Substitutions in a minibinder against a bacterial HPt domain

A phenylalanine on one of the target's helices was the most heavily contacted residue of the site, with four side chains of the starting binder gathered around it. The target was a bacterial HPt domain-containing protein, and the binder was a 65-residue minibinder. All structures and changes in binding described here were computed, and none was measured.

Target sequence: MTNGQSIKQIKQYLFEQFSLTEEQIETMLPGFISTLVSHMQNLENALVENNPTTMGRAAHTIKGAFLNLGLEECAQTASLIEEKGKAGDMTTDFQKLINDLRCCLDPVISPLQPE

Starting binder: GPSLYRLPFEDEDGNEFVVISKDKKEVAKVLRKRFKSKEAAKLAILKQLLPAGVFAREVYDELAK

Computed backbone of the complex, before any changes:
Amino acid sequence: MTNGQSIKQIKQYLFEQFSLTEEQIETMLPGFISTLVSHMQNLENALVENNPTTMGRAAHTIKGAFLNLGLEECAQTASLIEEKGKAGDMTTDFQKLINDLRCCLDPVISPLQPE
Amino acid sequence: GPSLYRLPFEDEDGNEFVVISKDKKEVAKVLRKRFKSKEAAKLAILKQLLPAGVFAREVYDELAK
């Protein structure tokens, strides 16, 4: 799956849900991506602290952000982290799930990052 | 935990302001008053879509009524 497919999916969702023009979407996307990166950092910090409850809450936040952008597959991965974190399931390999989520996020953030 | 949202905005004249509320109708009322059109108010709340999540969507829906 290419970066163009993920961005196209976001643009179509924003157009359909909010009637945003391409220009408006392009103006807003950098801020949305910055917020996603911040939410991802919070989730990774929760893993470092080894706190499943905090991880579950951080996962809930990024799940909501993915759903608001129409990124259902990313949201599914975040939902699993949320479920396992809030359940306190210490058998869960959270690092692997967070890596999966980062791989899901990479196609979204690459085209908008400055060089 | 707390359900108060701190929502920063910039009006069409470039003036910054903040709305602090837990009530979607209160936020929508302020935005209708501060922006020159319903469409401008809708655009303003959409800039908060990810920070405020579901609450921002609820304010957007209030403005659309």

That phenylalanine was the target's Phe18, met by Leu46 and Leu49 from the binder's second helix and by Arg57 and Tyr60 from its third. Binder Leu43 and Lys47 lay against target Met28, and Leu50, in the loop between those helices, sat among target Phe32, Thr35, Leu36, Ala65 and Leu69. Each mutant was made from the running best, initially this design, and compared with it.

The Leu46Phe mutant's predicted affinity probably sank below the running best. In the second helix, the leucine had rested against the target's Phe18, Leu20 and Met28, whereas the mutant could not be placed reliably on the target. A rigid aromatic ring may have been too large for that space.

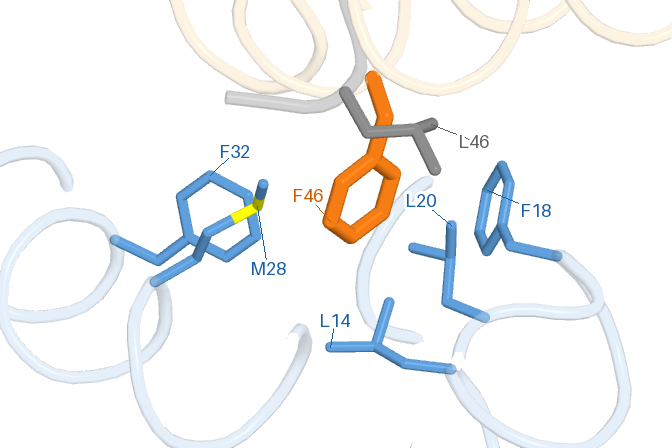
Leu46Phe beside target Phe18, Leu20 and Met28, with the old side chain gray, the new one orange and the target's residues blue. The close-ups each come from a single predicted structure, whose polar contacts are dashed; the text counts only contacts that most of the models share.

For the Glu10Lys mutant, the modelled interface bound about as well as before, and the substitution was not kept. Neither side chain made lasting contact with the target from this spot in the first strand, which presumably explained why reversing the charge mattered so little.

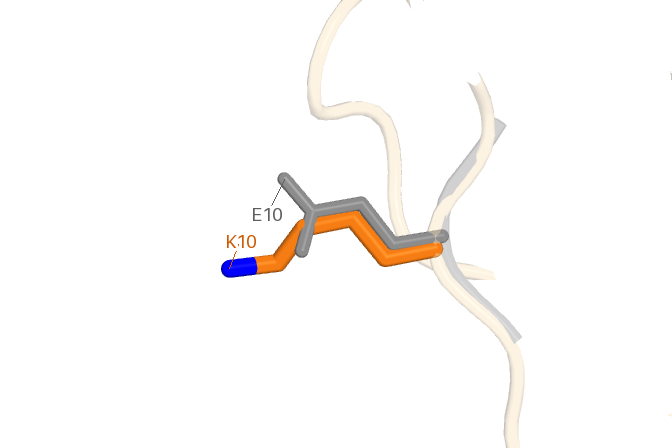
Glu10Lys, with no target residue near enough to be drawn.

The Leu43Glu substitution was predicted to hurt binding. Leucine had leaned from the second helix onto the target's Gln24 and Met28, and with glutamate no dependable bound arrangement emerged. A carboxylate is costly to withdraw from water, and a methionine neighbour probably offered little in return.

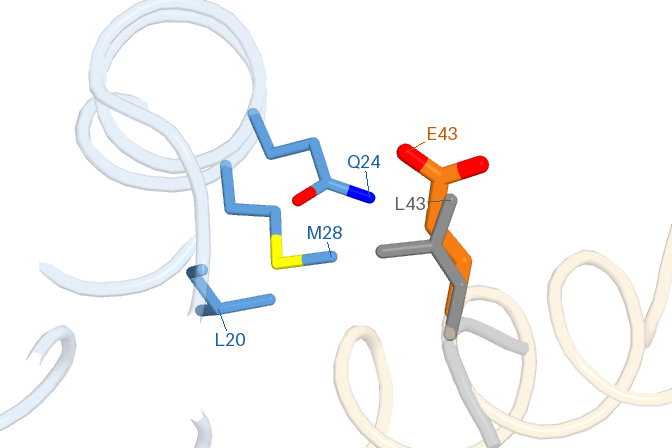
Leu43Glu near target Leu20, Gln24 and Met28.

The computed interface for Leu50Val was likely better than that of the running best. Valine kept all five of the loop leucine's contacts, with target Phe32, Thr35, Leu36, Ala65 and Leu69, and its backbone gained a hydrogen bond to target His39. The backbone of binder Gly53 also bonded to target Asn68, although Leu46 left target Met28 and Tyr60 lost a hydrogen bond to the backbone of target Phe18. The shorter side chain may have let the loop settle more snugly. This mutant became the running best.

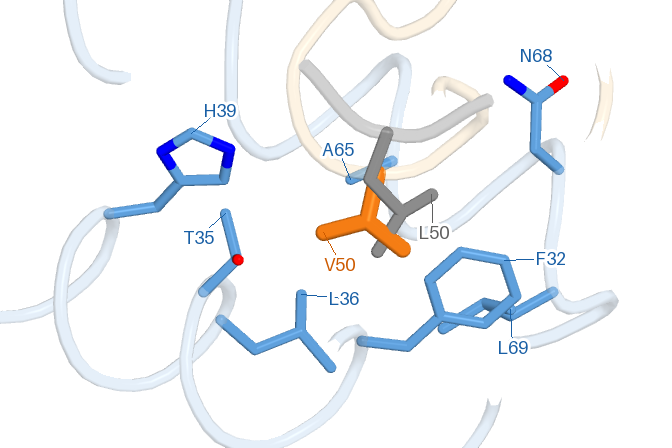
Leu50Val among target Phe32, Thr35, Leu36, His39, Ala65 and Leu69.

With Pro2Glu, Leu46Ile and Leu49Ala together, predicted affinity fell far below the running best. Pro2, in a loop, had only grazed target His60, but Leu46 had covered target Phe18 and Leu20, and Leu49 had lain against target Phe18, Phe32 and Asn68. The mutant had no convincing placement. Stripping position 49 to a methyl group was a plausible cause, though the three effects could not be separated.

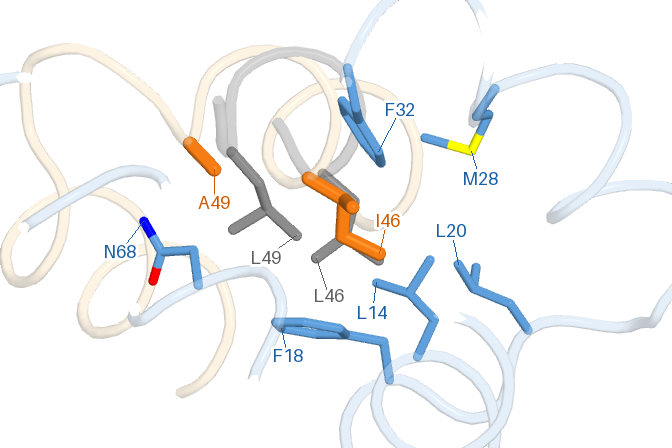
Leu46Ile and Leu49Ala near target Phe18, Leu20, Phe32 and Asn68.

For the Tyr60Leu mutant, the modelled interface bound worse. Leucine still reached target Phe18 from the third helix, but binder Leu49 lost its packing against target Phe18, Phe32 and Asn68. New contacts from Lys42 and Val50 apparently did not compensate. The broad tyrosine ring may have helped seat the binder around the phenylalanine.

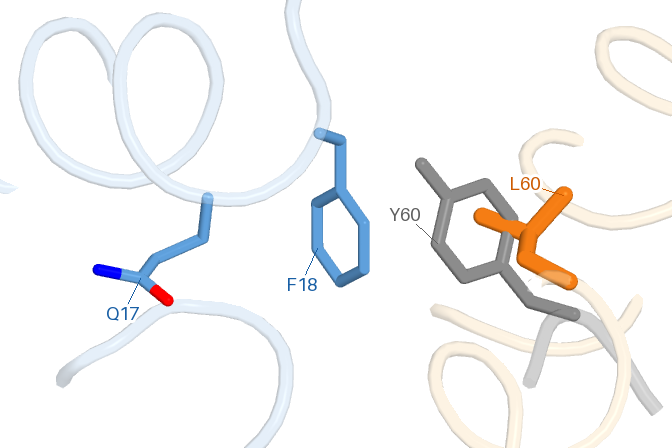
Tyr60Leu beside target Gln17 and Phe18.

The Leu43Arg substitution hurt predicted binding. Arginine only brushed the target's Gln24 and Met28, where leucine had made firm contact, and binder Leu49 came away from target Phe32. Both charges had now fared poorly here, suggesting that the patch preferred a largely nonpolar partner.

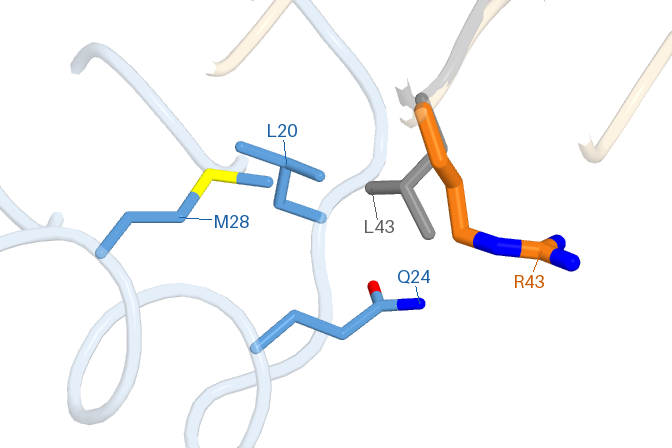
Leu43Arg near target Leu20, Gln24 and Met28.

The interface computed for Leu43Ser with Tyr60Leu was likely worse than that of the running best. The small, polar serine scarcely reached target Gln24 and Met28, while Leu60 stayed against target Phe18. Since Tyr60Leu had been unfavorable alone, serine's share of the loss was uncertain.

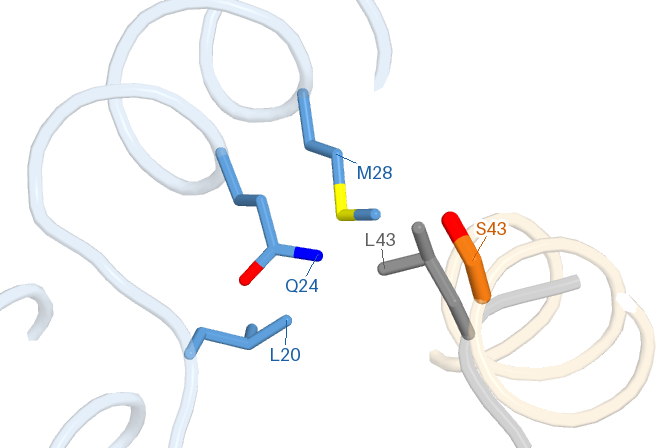
Leu43Ser near target Leu20, Gln24 and Met28.

The Leu49Val mutant's predicted affinity dropped far below the running best. Valine retained the contacts with target Phe32 and Asn68, including the backbone hydrogen bond to Asn68, but no longer reached target Phe18. Binder Tyr60 regained its bond to that residue's backbone, to little avail. Leucine's extra length seemed necessary here, and valine's branching next to the backbone also suits a helix less well.

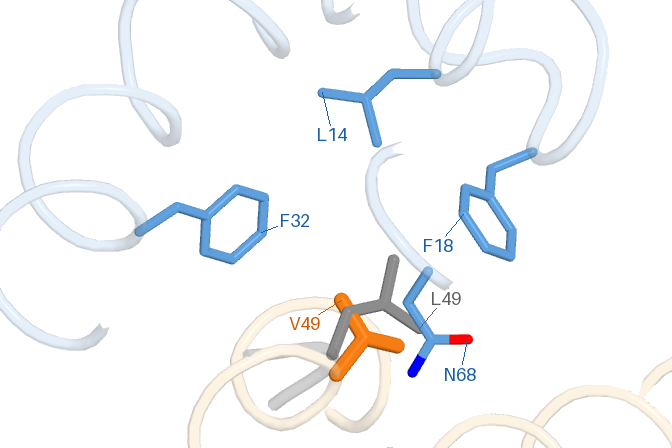
Leu49Val among target Leu14, Phe18, Phe32 and Asn68.

For the Leu49Tyr mutant, the modelled interface bound far worse. Leucine's contacts with target Phe18, Phe32 and Asn68 gave way to a complex with no trustworthy arrangement. Taken with the valine result, this suggested a closely fitted recess that accepted neither a shorter side chain nor a large ring.

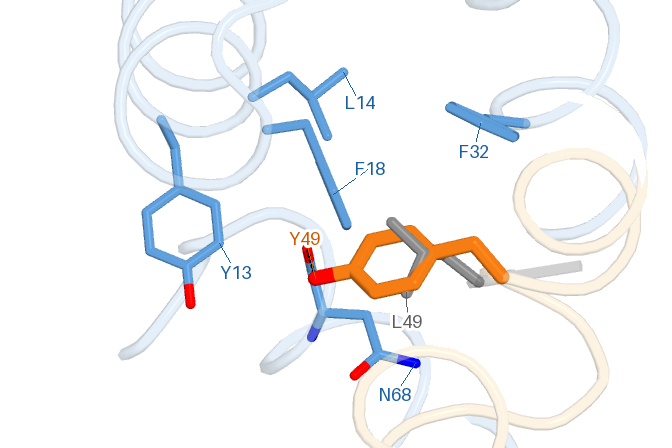
Leu49Tyr among target Leu14, Phe18, Phe32 and Asn68.

The combination of Val50Leu, Val54Thr and Arg57Lys was predicted to hurt binding. Leu50 kept the same packing partners but lacked the hydrogen bond to target His39. In the third helix, Thr54 barely met target Asn68, while Lys57 stayed on target Phe18 and added bonds to target Tyr13 and Asn68. However, the backbones of binder Leu49 and Gly53 both lost their bonds to Asn68. Undoing the valine probably contributed, and the lysine's own effect remained unknown.

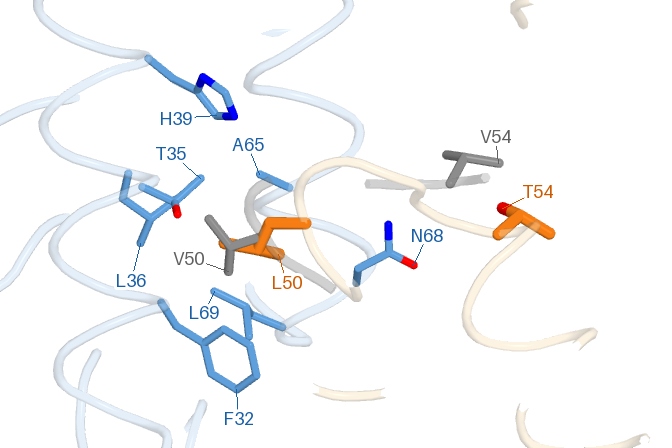
Val50Leu and Val54Thr, with target Phe32, Thr35, His39 and Asn68.

The computed interface for Val54Thr alone was likely better than that of the running best. Like valine, threonine only skimmed the target's Gly64 and Asn68, now also His60, and binder Leu49 lost touch with target Phe32. A hydroxyl may have suited this polar rim better than a methyl group, but the contacts gave no clear explanation. The substitution was carried forward.

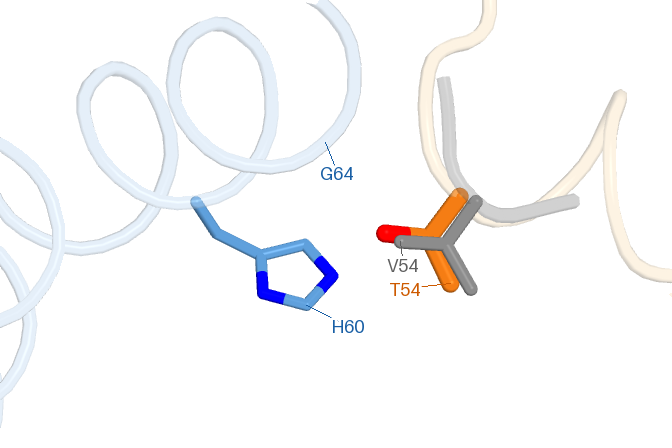
Val54Thr near target His60 and Gly64.

The Tyr5Gln mutant's predicted affinity sank far below the running best. The tyrosine, in the first strand, had no regular contact with the target, yet the mutant could not be positioned with confidence. The contacts did not account for this, and an indirect effect through the binder's fold was only a possibility.

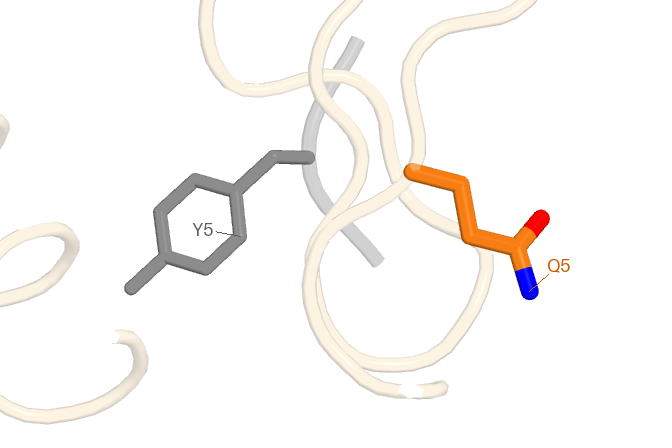
Tyr5Gln laid onto the earlier design's pose, with no target residue close enough to be drawn.

For the mutant carrying Leu46Thr and Asp61Asn, the modelled interface bound better. Threonine kept leucine's contacts with target Phe18 and Leu20, while position 61, in the third helix, stayed clear of the target. Binder Arg57 gained a hydrogen bond to target Tyr13 and Tyr60 one to the backbone of target Phe18, though Leu43 left target Met28. A compact residue at 46 may have eased the approach to Phe18, but neither substitution was tested alone. Both entered the running best.

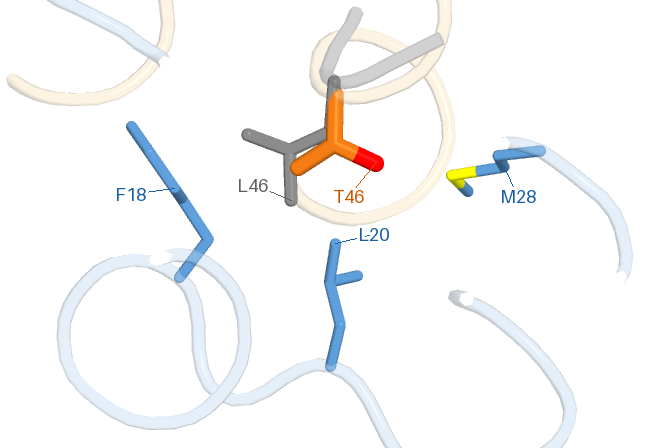
Leu46Thr beside target Phe18, Leu20 and Met28.

The Val50Leu reversal, by itself, hurt predicted binding. Leucine touched the same five target residues and this time kept the backbone bond to target His39, while binder Leu43 lost target Gln24. Valine's advantage therefore could not rest on that hydrogen bond alone, and more likely reflected how its smaller side chain fitted.

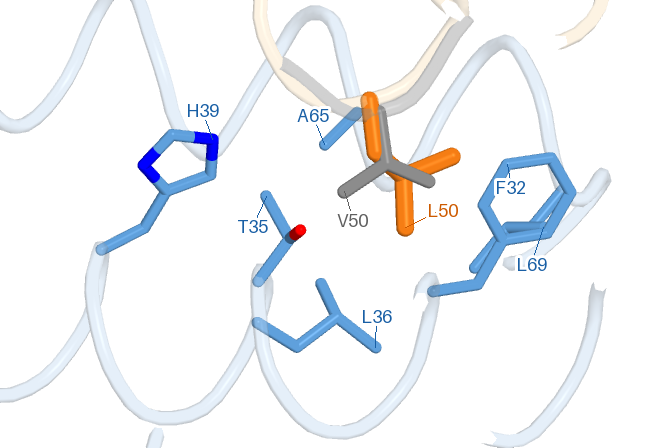
Val50Leu among target Phe32, Thr35, Leu36, His39, Ala65 and Leu69.

The interface computed for Tyr5Gln, Glu10Val and Leu43Tyr together was likely better than that of the running best. Both strand positions remained away from the target. Tyr43 reached target Leu20 as well as Gln24, and binder Arg57 came to lie against target Asn68. A ring with a polar tip could suit that mixed surface, though its contribution was not isolated. Why Tyr5Gln was tolerated here, after its earlier large loss, was unclear. All three were carried forward.

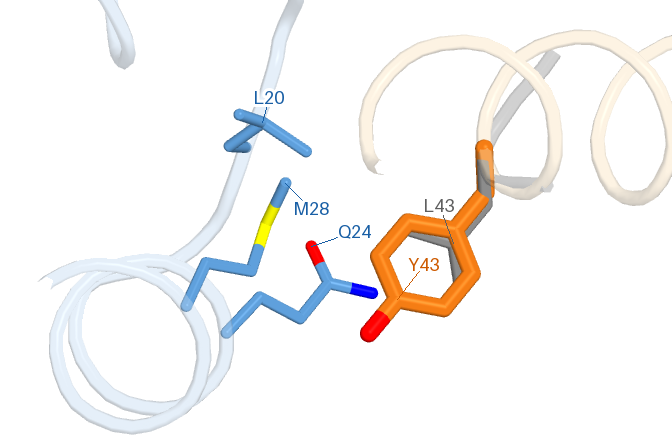
Leu43Tyr near target Leu20, Gln24 and Met28.

With Val50Leu and Pro51Asn, predicted affinity probably slipped below the running best. Position 50 kept its contacts, but Asn51 only brushed target Thr35 and His39, where proline had sat against Thr35. Binder Tyr43 gained target Met28, and Arg57 lost its packing on target Asn68. Removing proline may have loosened the loop, although leucine at 50 could have explained the loss by itself.

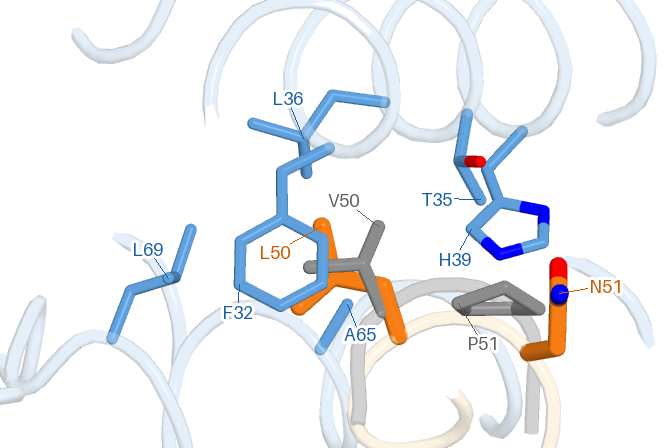
Val50Leu and Pro51Asn near target Phe32, Thr35, Leu36 and His39.

For the mutant with Tyr43Met and Leu49Trp, the modelled interface bound far worse. Tyr43 had covered target Leu20 and Gln24, and Leu49 target Phe18 and Asn68, but no reliable complex was found after the exchange. The bulky tryptophan was the likelier cause, given the earlier result for tyrosine at 49.

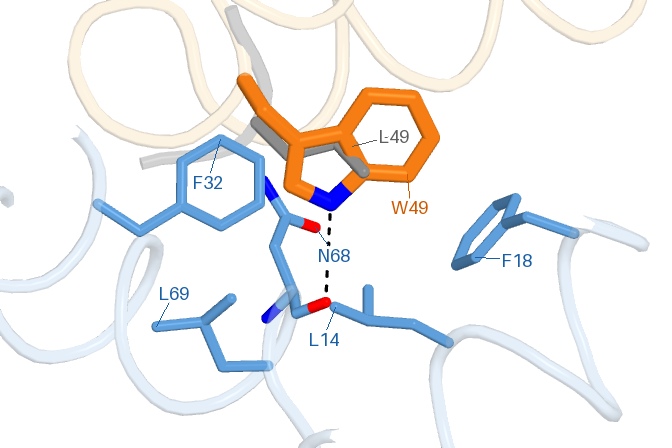
Leu49Trp among target Leu14, Phe18, Phe32, Asn68 and Leu69.

The pairing of Leu49Lys and Pro51Lys was predicted to hurt binding severely. It replaced the residues lying against target Phe18, Asn68 and Thr35, and left the binder without a credible placement. Burying a charge in the greasy recess at 49 was probably costly, though the loss of proline may have added to it.

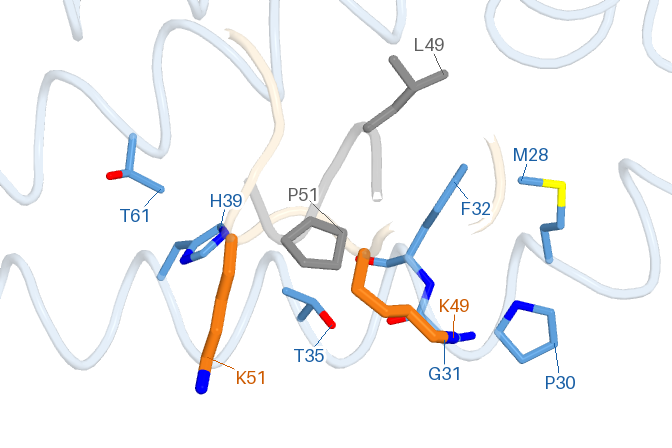
Leu49Lys and Pro51Lys laid onto the earlier design's pose, with target Met28, Phe32, Thr35 and His39.

The best design overall thus carried Tyr5Gln, Glu10Val, Leu43Tyr, Leu46Thr, Leu50Val, Val54Thr and Asp61Asn. It was predicted to bind far better than the starting design, and its interface was modelled with confidence.

Final binder: GPSLQRLPFVDEDGNEFVVISKDKKEVAKVLRKRFKSKEAAKYAITKQLVPAGTFAREVYNELAK

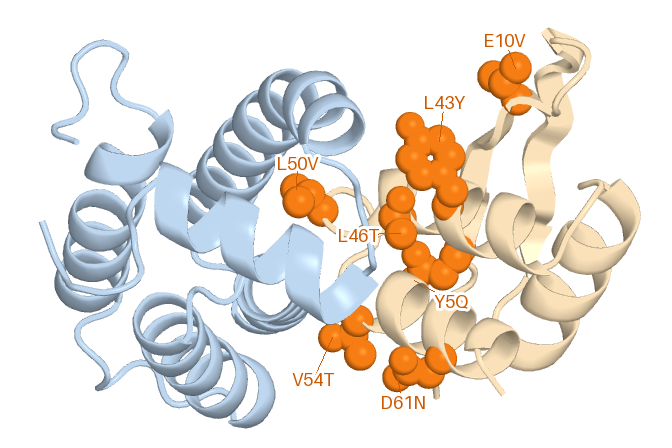
The whole final complex, with the target pale blue, the binder pale orange and the side chains that differ from the start as orange spheres.

The predictions favored a binder that surrounded the target's Phe18 and filled the neighbouring nonpolar patch without crowding it. Leucine at binder position 49 appeared the least replaceable, since every mutant that changed it fared far worse. Valine was preferred to leucine at 50, against target Phe32, Leu36, Ala65 and Leu69, and tyrosine to leucine at 60. The best design also had a compact threonine at 46 and a tyrosine at 43, each introduced alongside other substitutions, and a threonine on the polar rim at 54. It retained Lys47 against target Met28 and Pro51 against target Thr35, with hydrogen bonds from Arg57 to target Tyr13 and Asn68, from Tyr60 to the backbone of target Phe18, and from the backbone at 49, 50 and 53 to target Asn68 and His39. The predictions argued against a charge at 43, a phenylalanine at 46, and shorter, aromatic or charged replacements at 49.